Mutating a minibinder against an ArsR/SmtB family transcription factor

The starting design was a helical minibinder of 64 residues, set against an ArsR/SmtB family transcription factor from Alphaproteobacteria. All structures, and whether each mutation helped or hurt binding, came from computation and were never checked by experiment.

Target sequence: MMSPESMDAVFQALASATRREMLDIVRNDPGLSVGAVAQRFDVSRVAVMRHLSVLEEAGLIISDKRGRTRHLYMNAVPIQMIHDRWSSEYSGLWAGRMLDIKHLAEQRRAREGRDDEAETDAQKTGEPS

Starting binder sequence: MKTNEEARKILEERIKILEKYNPKFAKAFAERRSDFLEKYGDELSDYLEEFENEFEALLIIAKQ

This is the structural model for those sequences.
Amino acid sequence: MMSPESMDAVFQALASATRREMLDIVRNDPGLSVGAVAQRFDVSRVAVMRHLSVLEEAGLIISDKRGRTRHLYMNAVPIQMIHDRWSSEYSGLWAGRMLDIKHLAEQRRAREGRDDEAETDAQKTGEPS
Amino acid sequence: MKTNEEARKILEERIKILEKYNPKFAKAFAERRSDFLEKYGDELSDYLEEFENEFEALLIIAKQ
Repeated sequence: MMSPESMDAVFQALASATRREMLDIVRNDPGLSVGAVAQRFDVSRVAVMRHLSVLEEAGLIISDKRGRTRHLYMNAVPIQMIHDRWSSEYSGLWAGRMLDIKHLAEQRRAREGRDDEAETDAQKTGEPS
Repeated sequence: MKTNEEARKILEERIKILEKYNPKFAKAFAERRSDFLEKYGDELSDYLEEFENEFEALLIIAKQ
């Protein structure tokens, strides 16, 4: 039984183009090492590891450590579970999930107001709104 | 660089795509867009990437 928190983790993991690409790479080449995945991206290995951690926490990637090398496999079960349950009772939970972009806009507006008042501090970013 | 009108057209097309796979997902996405437009419609293009990311996540699940 998937909790609302686990379902949110899956949606958050899938709401990144980089993470979707990582999933596609691993799905198409099961057992690929972390290093091999990292070679496909023009970002630091730390950033790759952070993305992979999000995918693992969502249950979408399973790692198998063999010696010093971690081999990656995609697990589609969390996606299948959401699909199977969405049609009946998760419409309301989806509405809460669907409001994340609204919350982002609200946070951005609040941050801009806070940046104006906190300009006396470390908020000399130079980022226009 | 999309205008708000261009962003609205893009999201309407995303809704139509989702309808092909799961009408409930399409309805939920459309309601989210409408709720966002109610207060932040003049900023829609600024958040188009976020909406596209959510669309792609929904599409992956809907295609199961």

The binder's third helix stretched from the target's Phe11, Leu14, Arg20 and Ile79 to its Ile101 and Arg108. The second helix met target Trp86, Met98 and Lys102, and the loop between these helices formed salt bridges with target Arg109. Below, mutated residues are always the binder's.

The first candidate changed Glu43 to Thr and Ala62 to Glu, and computed binding fell sharply. Loop residue Glu43 had paired with target Arg109, a salt bridge that neutral threonine cannot make, while Ala62 had only grazed target His83. The variant could not be placed reliably.

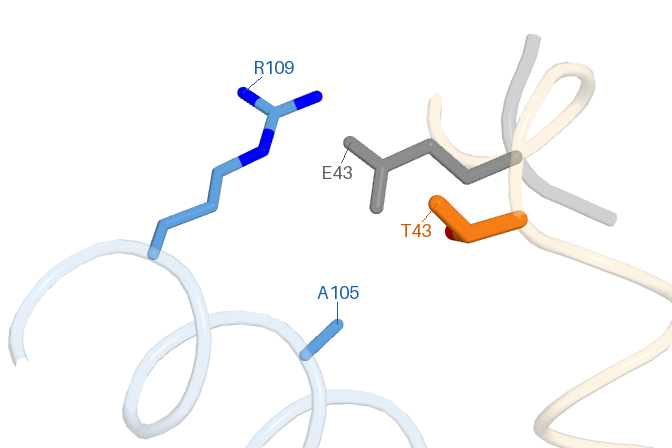
Glu43 to Thr on the earlier pose near target Ala105 and Arg109, with the old side chain gray, the new one orange and target residues blue. Throughout, dashed lines are the polar contacts of just the one model drawn; a bond that most other predictions lack is treated as absent in the text.

Asp35 to Asn with Glu54 to Asp was strongly unfavorable in the model. Its pose was uncertain, but removing the charge that Asp35 had offered target Lys102 may have mattered. Glu54 had only brushed target Ile101.

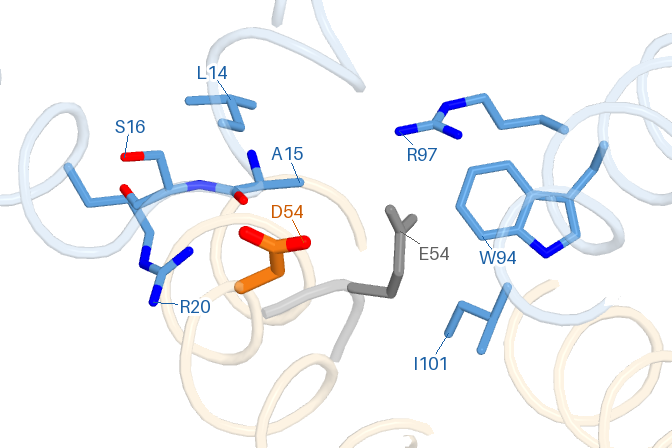
Glu54 to Asp, overlaid on the earlier pose near target Ala15, Arg20 and Ile101.

With Tyr40 to Phe and Gln64 to Arg, the predicted effect was very negative, and no dependable pose emerged. Tyr40 had lain against target Lys102, Ala105, Glu106 and Arg109, polar surroundings that may suit a hydroxyl. The terminal Gln64 had rested on target Ile79, Gln80 and His83.

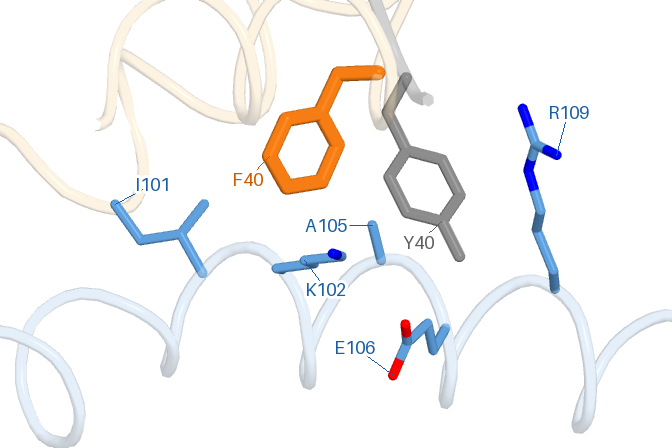
Tyr40 to Phe on the earlier pose, beside target Lys102, Glu106 and Arg109.

Phe29 to Gly and Tyr47 to Ile made the modelled interface deteriorate badly, leaving its geometry unresolved. Tyr47 had covered target Ile101, Leu104, Ala105 and Arg108, probably too wide a span for isoleucine. Phe29 had no lasting target contact, but glycine could loosen the second helix.

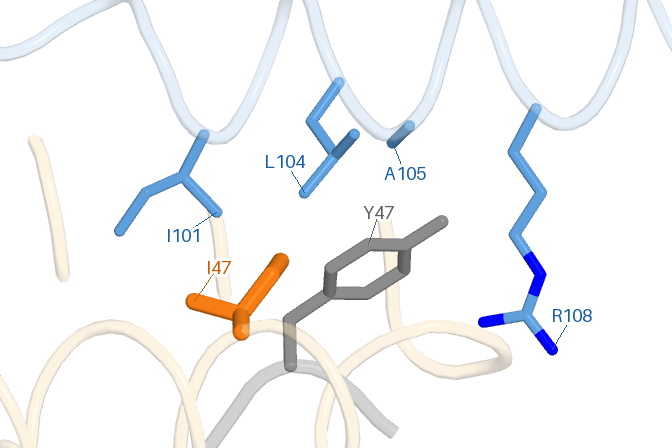
Tyr47 to Ile on the earlier pose, with target Ile101, Leu104, Ala105 and Arg108.

Next came Glu54 to Tyr and Leu58 to Phe, and computed binding went up. Both third-helix residues had scarcely reached the target. Tyr54 now met target Phe11, Ala15 and Leu104, and Phe58 nestled against target Phe11, Trp86, Trp94 and Met98, suggesting that the rings filled an underused hydrophobic surface. The pose shifted, giving binder Phe25 new contacts and breaking Asp35's salt bridge. This became the running best.

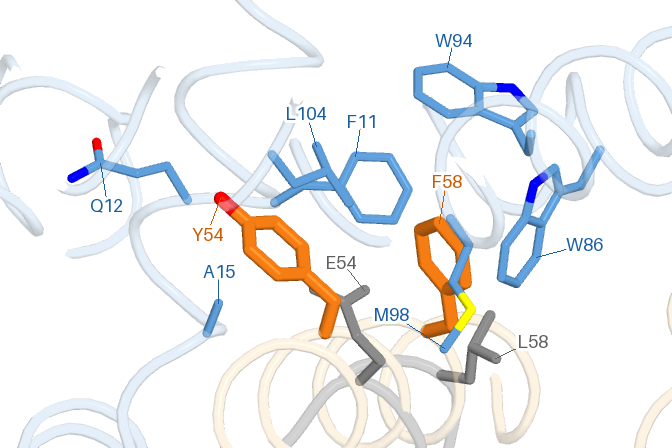
Glu54 to Tyr and Leu58 to Phe among target Phe11, Ala15, Trp86, Trp94, Met98 and Leu104.

Glu56 to Thr together with Ala57 to Tyr was computed to be highly unfavorable. Glu56 had leaned on target Arg20 and Ala57 on target Leu14. Tyrosine may be too large for the alanine's place, though no trustworthy pose was available to show it.

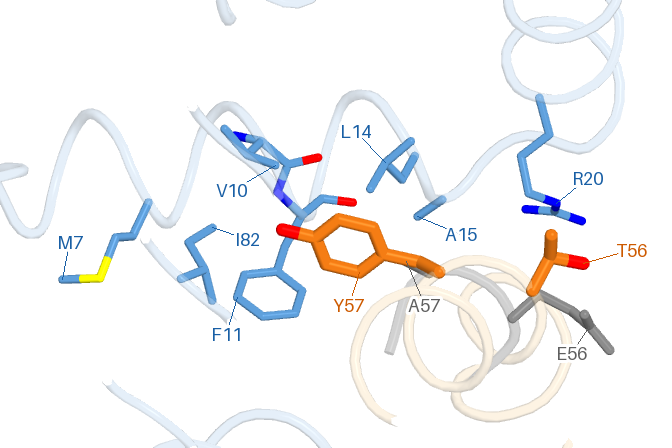
Ala57 to Tyr and Glu56 to Thr on the earlier pose, near target Phe11, Leu14 and Arg20.

Changing Phe58 to Glu and Ala62 to Lys sent computed binding far down, with no settled pose. Both residues had touched target Trp86, and Phe58 also its hydrophobic neighbours, where burying charges would probably be costly.

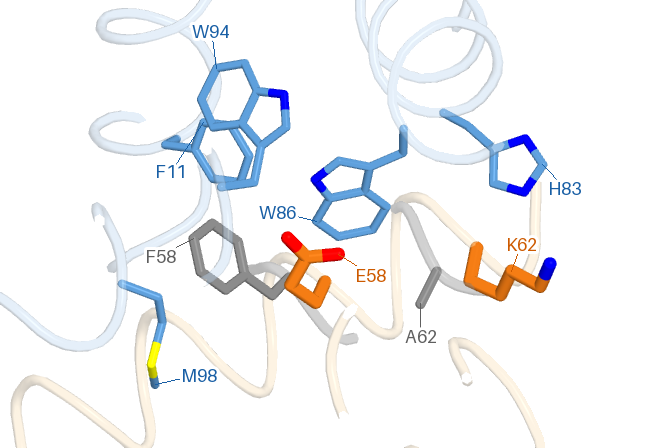
Phe58 to Glu and Ala62 to Lys on the earlier pose, facing target Phe11, Trp86 and Trp94.

After Arg32 to Ala and Glu56 to Gln, the modelled interface improved. Arg32 had hydrogen-bonded to the backbone of target Gly92 and touched target Ala95 and Leu99, whereas alanine kept only Leu99. Gln56 stayed against target Arg20. Binder Ala28 gained target Trp86, Phe36 regained target Lys102, and Asn22 bonded to target Ser87, while Phe25 lost its recent contacts. The smaller side chain may have let the second helix resettle, but neither mutation was tested alone. Both were carried forward.

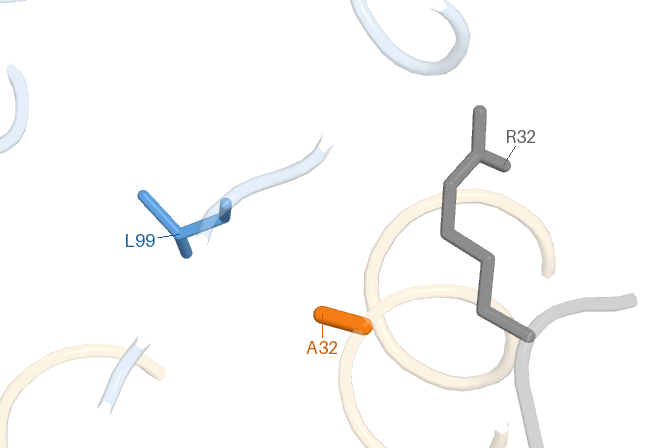
Arg32 to Ala beside target Leu99, with the old binder laid onto the new pose.

The predicted effect of Lys27 to Tyr with Asp35 to Trp was strongly negative. Neither second-helix residue had held a steady target contact and the variant's placement was uncertain, so the contacts offered no explanation.

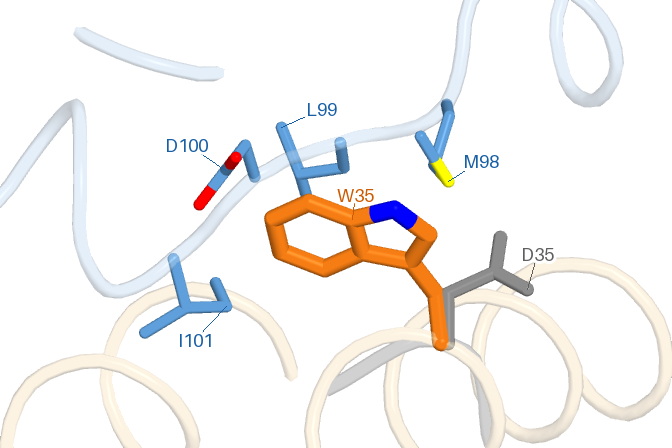
Asp35 to Trp on the earlier pose, near target Met98, Leu99 and Asp100.

For Lys24 to Gly and Phe25 to Ala, computed binding dropped steeply. Position 24 lost its faint contacts around target Ser87. Phe25 had touched target His83 and Trp86, and alanine reached only Trp86. Binder Ala28 also left Trp86, so this end of the helix may have lost its support, despite gains elsewhere.

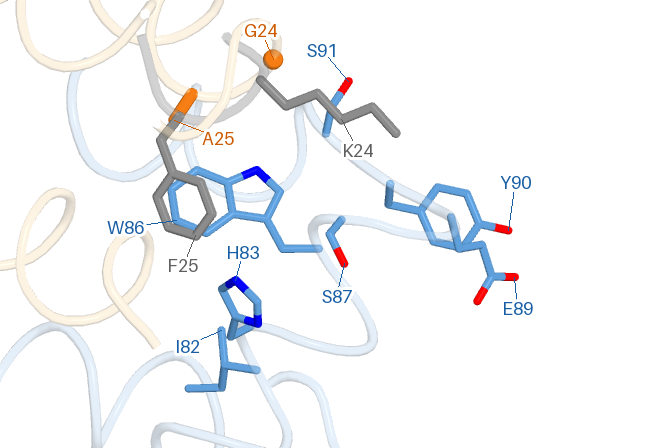
Lys24 to Gly and Phe25 to Ala near target His83, Trp86 and Ser87.

Another candidate combined Asp35 to Phe with Ile61 to Tyr and was computed to be very unfavorable. Asp35 had been free of the target, but Ile61 had sat among target Phe11, Leu14, Ile79, Ile82 and His83. Tyrosine might overfill that pocket, although the pose was too doubtful to tell.

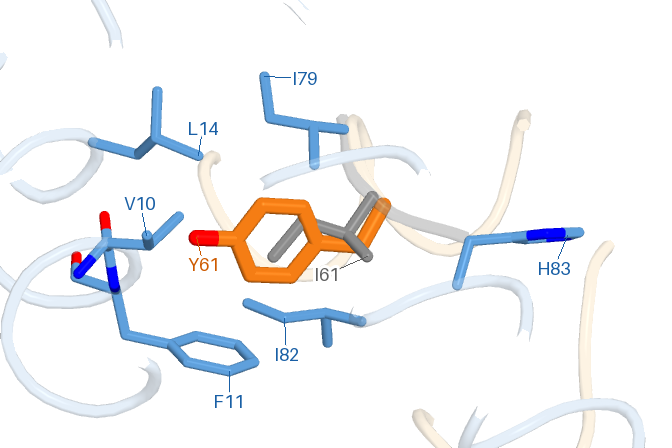
Ile61 to Tyr on the earlier pose, among target Phe11, Leu14, Ile79, Ile82 and His83.

The modelled interface deteriorated greatly with Phe25 to Met and Glu50 to Phe, and could not be located reliably. The pair removed a ring from target His83 and Trp86 and a salt bridge from target Arg108. Either loss could have been responsible.

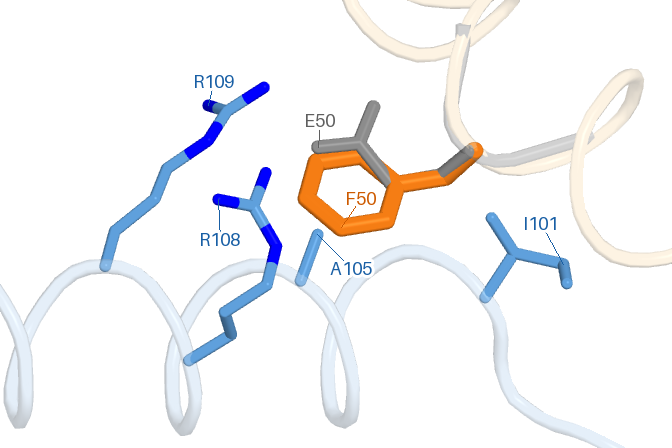
Glu50 to Phe on the earlier pose, near target Ile101, Ala105, Arg108 and Arg109.

Gln56 to Ser and Ala57 to Gln had a large negative predicted effect and left the pose undetermined. Serine is probably too short to follow target Arg20 as Gln56 had, and glutamine brought polar bulk to where Ala57 had met target Leu14.

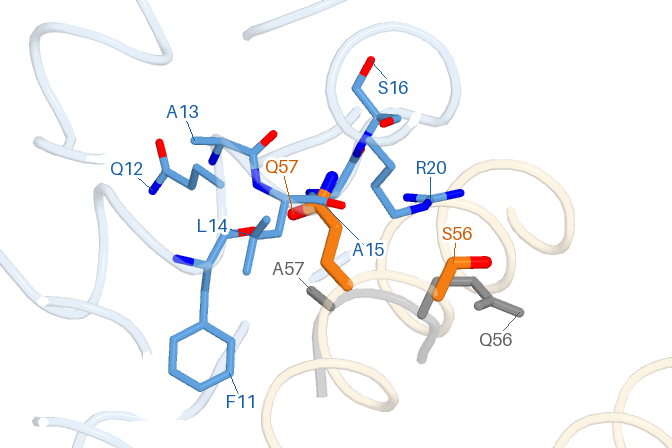
Ala57 to Gln and Gln56 to Ser on the earlier pose, beside target Leu14 and Arg20.

Under Asn53 to Met and Phe58 to Met, computed binding went down heavily, without a credible pose. Methionine can presumably replace neither Asn53's hydrogen bond to target Arg20 nor the flat face of Phe58 against target Phe11 and Trp86.

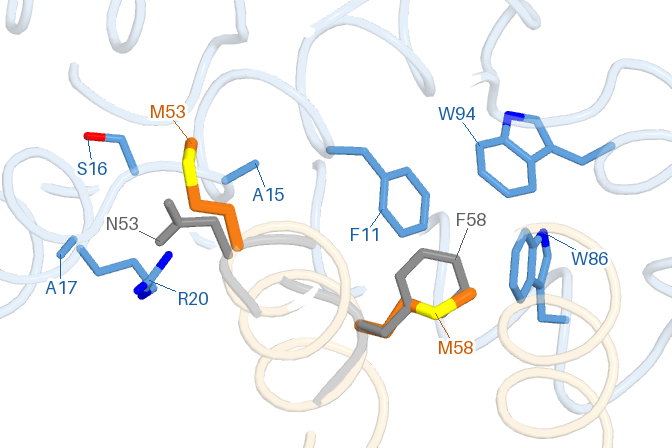
Asn53 to Met and Phe58 to Met on the earlier pose, with target Phe11, Arg20 and Trp86.

Lys24 to Gly with Asp35 to Glu was computed to be favorable. Gly24 retained just a light touch on target Trp86, and Glu35 newly skimmed target Gly96, while binder Asn22 and Tyr54 lost contacts with target Ser87 and Gln12, respectively. These changes did not explain the gain, but tolerance of Gly24 pointed to Ala25 as the likelier cause of that earlier pair's decline. This candidate became the running best.

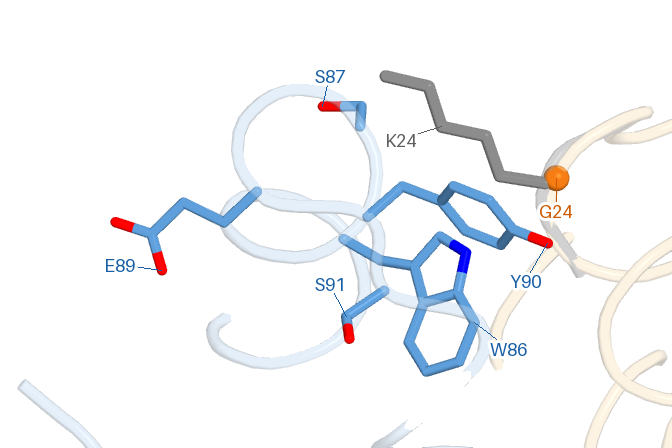
Lys24 to Gly near target Trp86, Ser87 and Glu89.

When Phe36 to Val was paired with Ile60 to Val, the modelled interface deteriorated severely. Val36 lost target Lys102 and hardly reached target Ile101, and Val60 kept target Leu14 but lost target Arg20. Binder Asp46 and Tyr47 also let go of target Arg109. The valines seemed too short to maintain the fit.

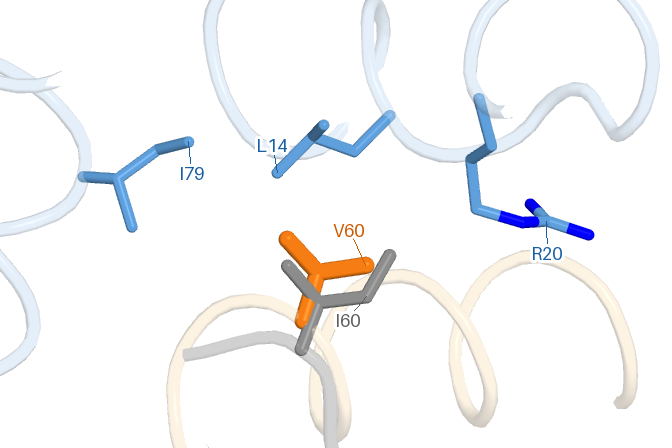
Ile60 to Val beside target Leu14, Arg20 and Ile79.

Glu35 to Ala and Gln56 to Met were predicted to be deeply unfavorable, and the pose became unreliable. Glu35's contact with target Gly96 had been marginal. Losing Gln56's polar tip beside target Arg20 was a possible cause, but the contacts did not settle it.

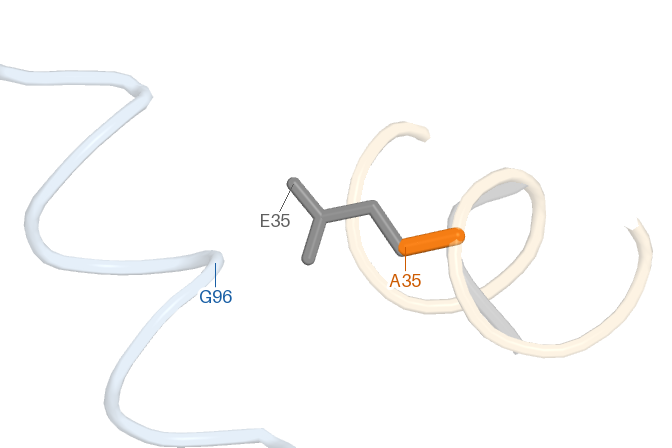
Glu35 to Ala on the earlier pose, near target Gly96.

Phe25 to Ile with Gln56 to Glu lowered computed binding substantially. The new residues still touched target Trp86 and Arg20, respectively, but binder Ile61 lost target Ile79, and Asp46 and Tyr47 lost target Arg109. A subtly different seating may have been responsible.

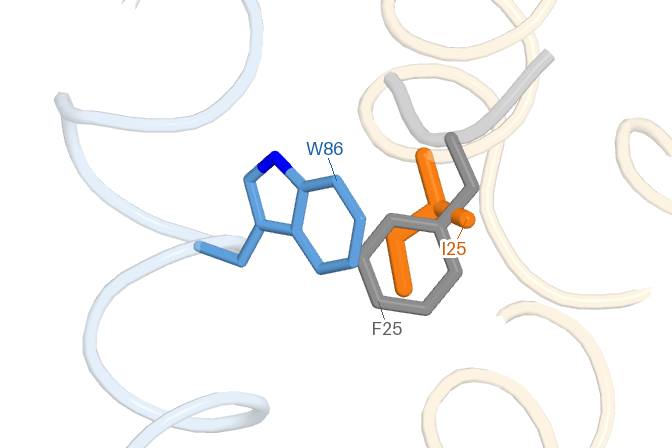
Phe25 to Ile against target Trp86.

The best design overall carried Lys24 to Gly, Arg32 to Ala, Asp35 to Glu, Glu54 to Tyr, Glu56 to Gln and Leu58 to Phe. Its predicted binding was far better than the start's, and its interface was modelled with confidence.

Final binder sequence: MKTNEEARKILEERIKILEKYNPGFAKAFAEARSEFLEKYGDELSDYLEEFENYFQAFLIIAKQ

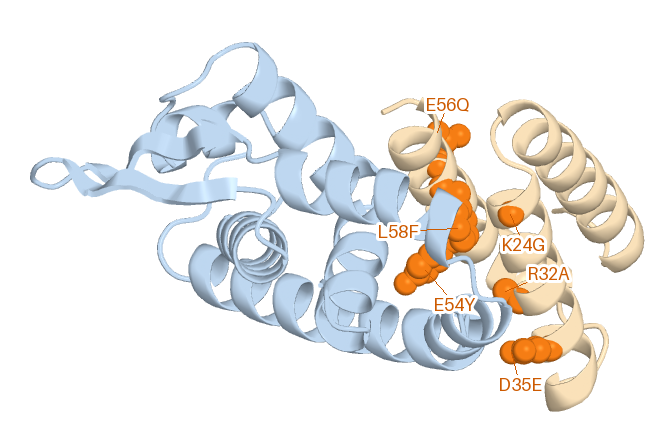
The final complex, with the target pale blue, the binder pale orange and the changed side chains as orange spheres.

Because mutations came in pairs, preferences at single positions remain inferences. The predictions favor a hydrophobic centre, with binder Tyr54 and Phe58 on target Phe11, Phe58 and Phe25 on target Trp86, and Ile61 in the pocket by target Leu14 and Ile82. Nearby, they favor a small residue at binder position 57, the full length of Ile60, and polar Asn53 and Gln56 at target Arg20.

Along the target helix from Ile101 to Arg109, they favor the binder's aromatic Phe36, Tyr40, Tyr47 and Phe51, with acidic Glu43 facing target Lys102 and Glu50 facing target Arg108 and Arg109. Small residues are accepted at binder positions 24 and 32, and an acid appears to suit 35. The predictions argue against giving up the interface rings, adding bulk at 57 or 61, burying charge at 58, and removing the acids that meet the target's basic residues.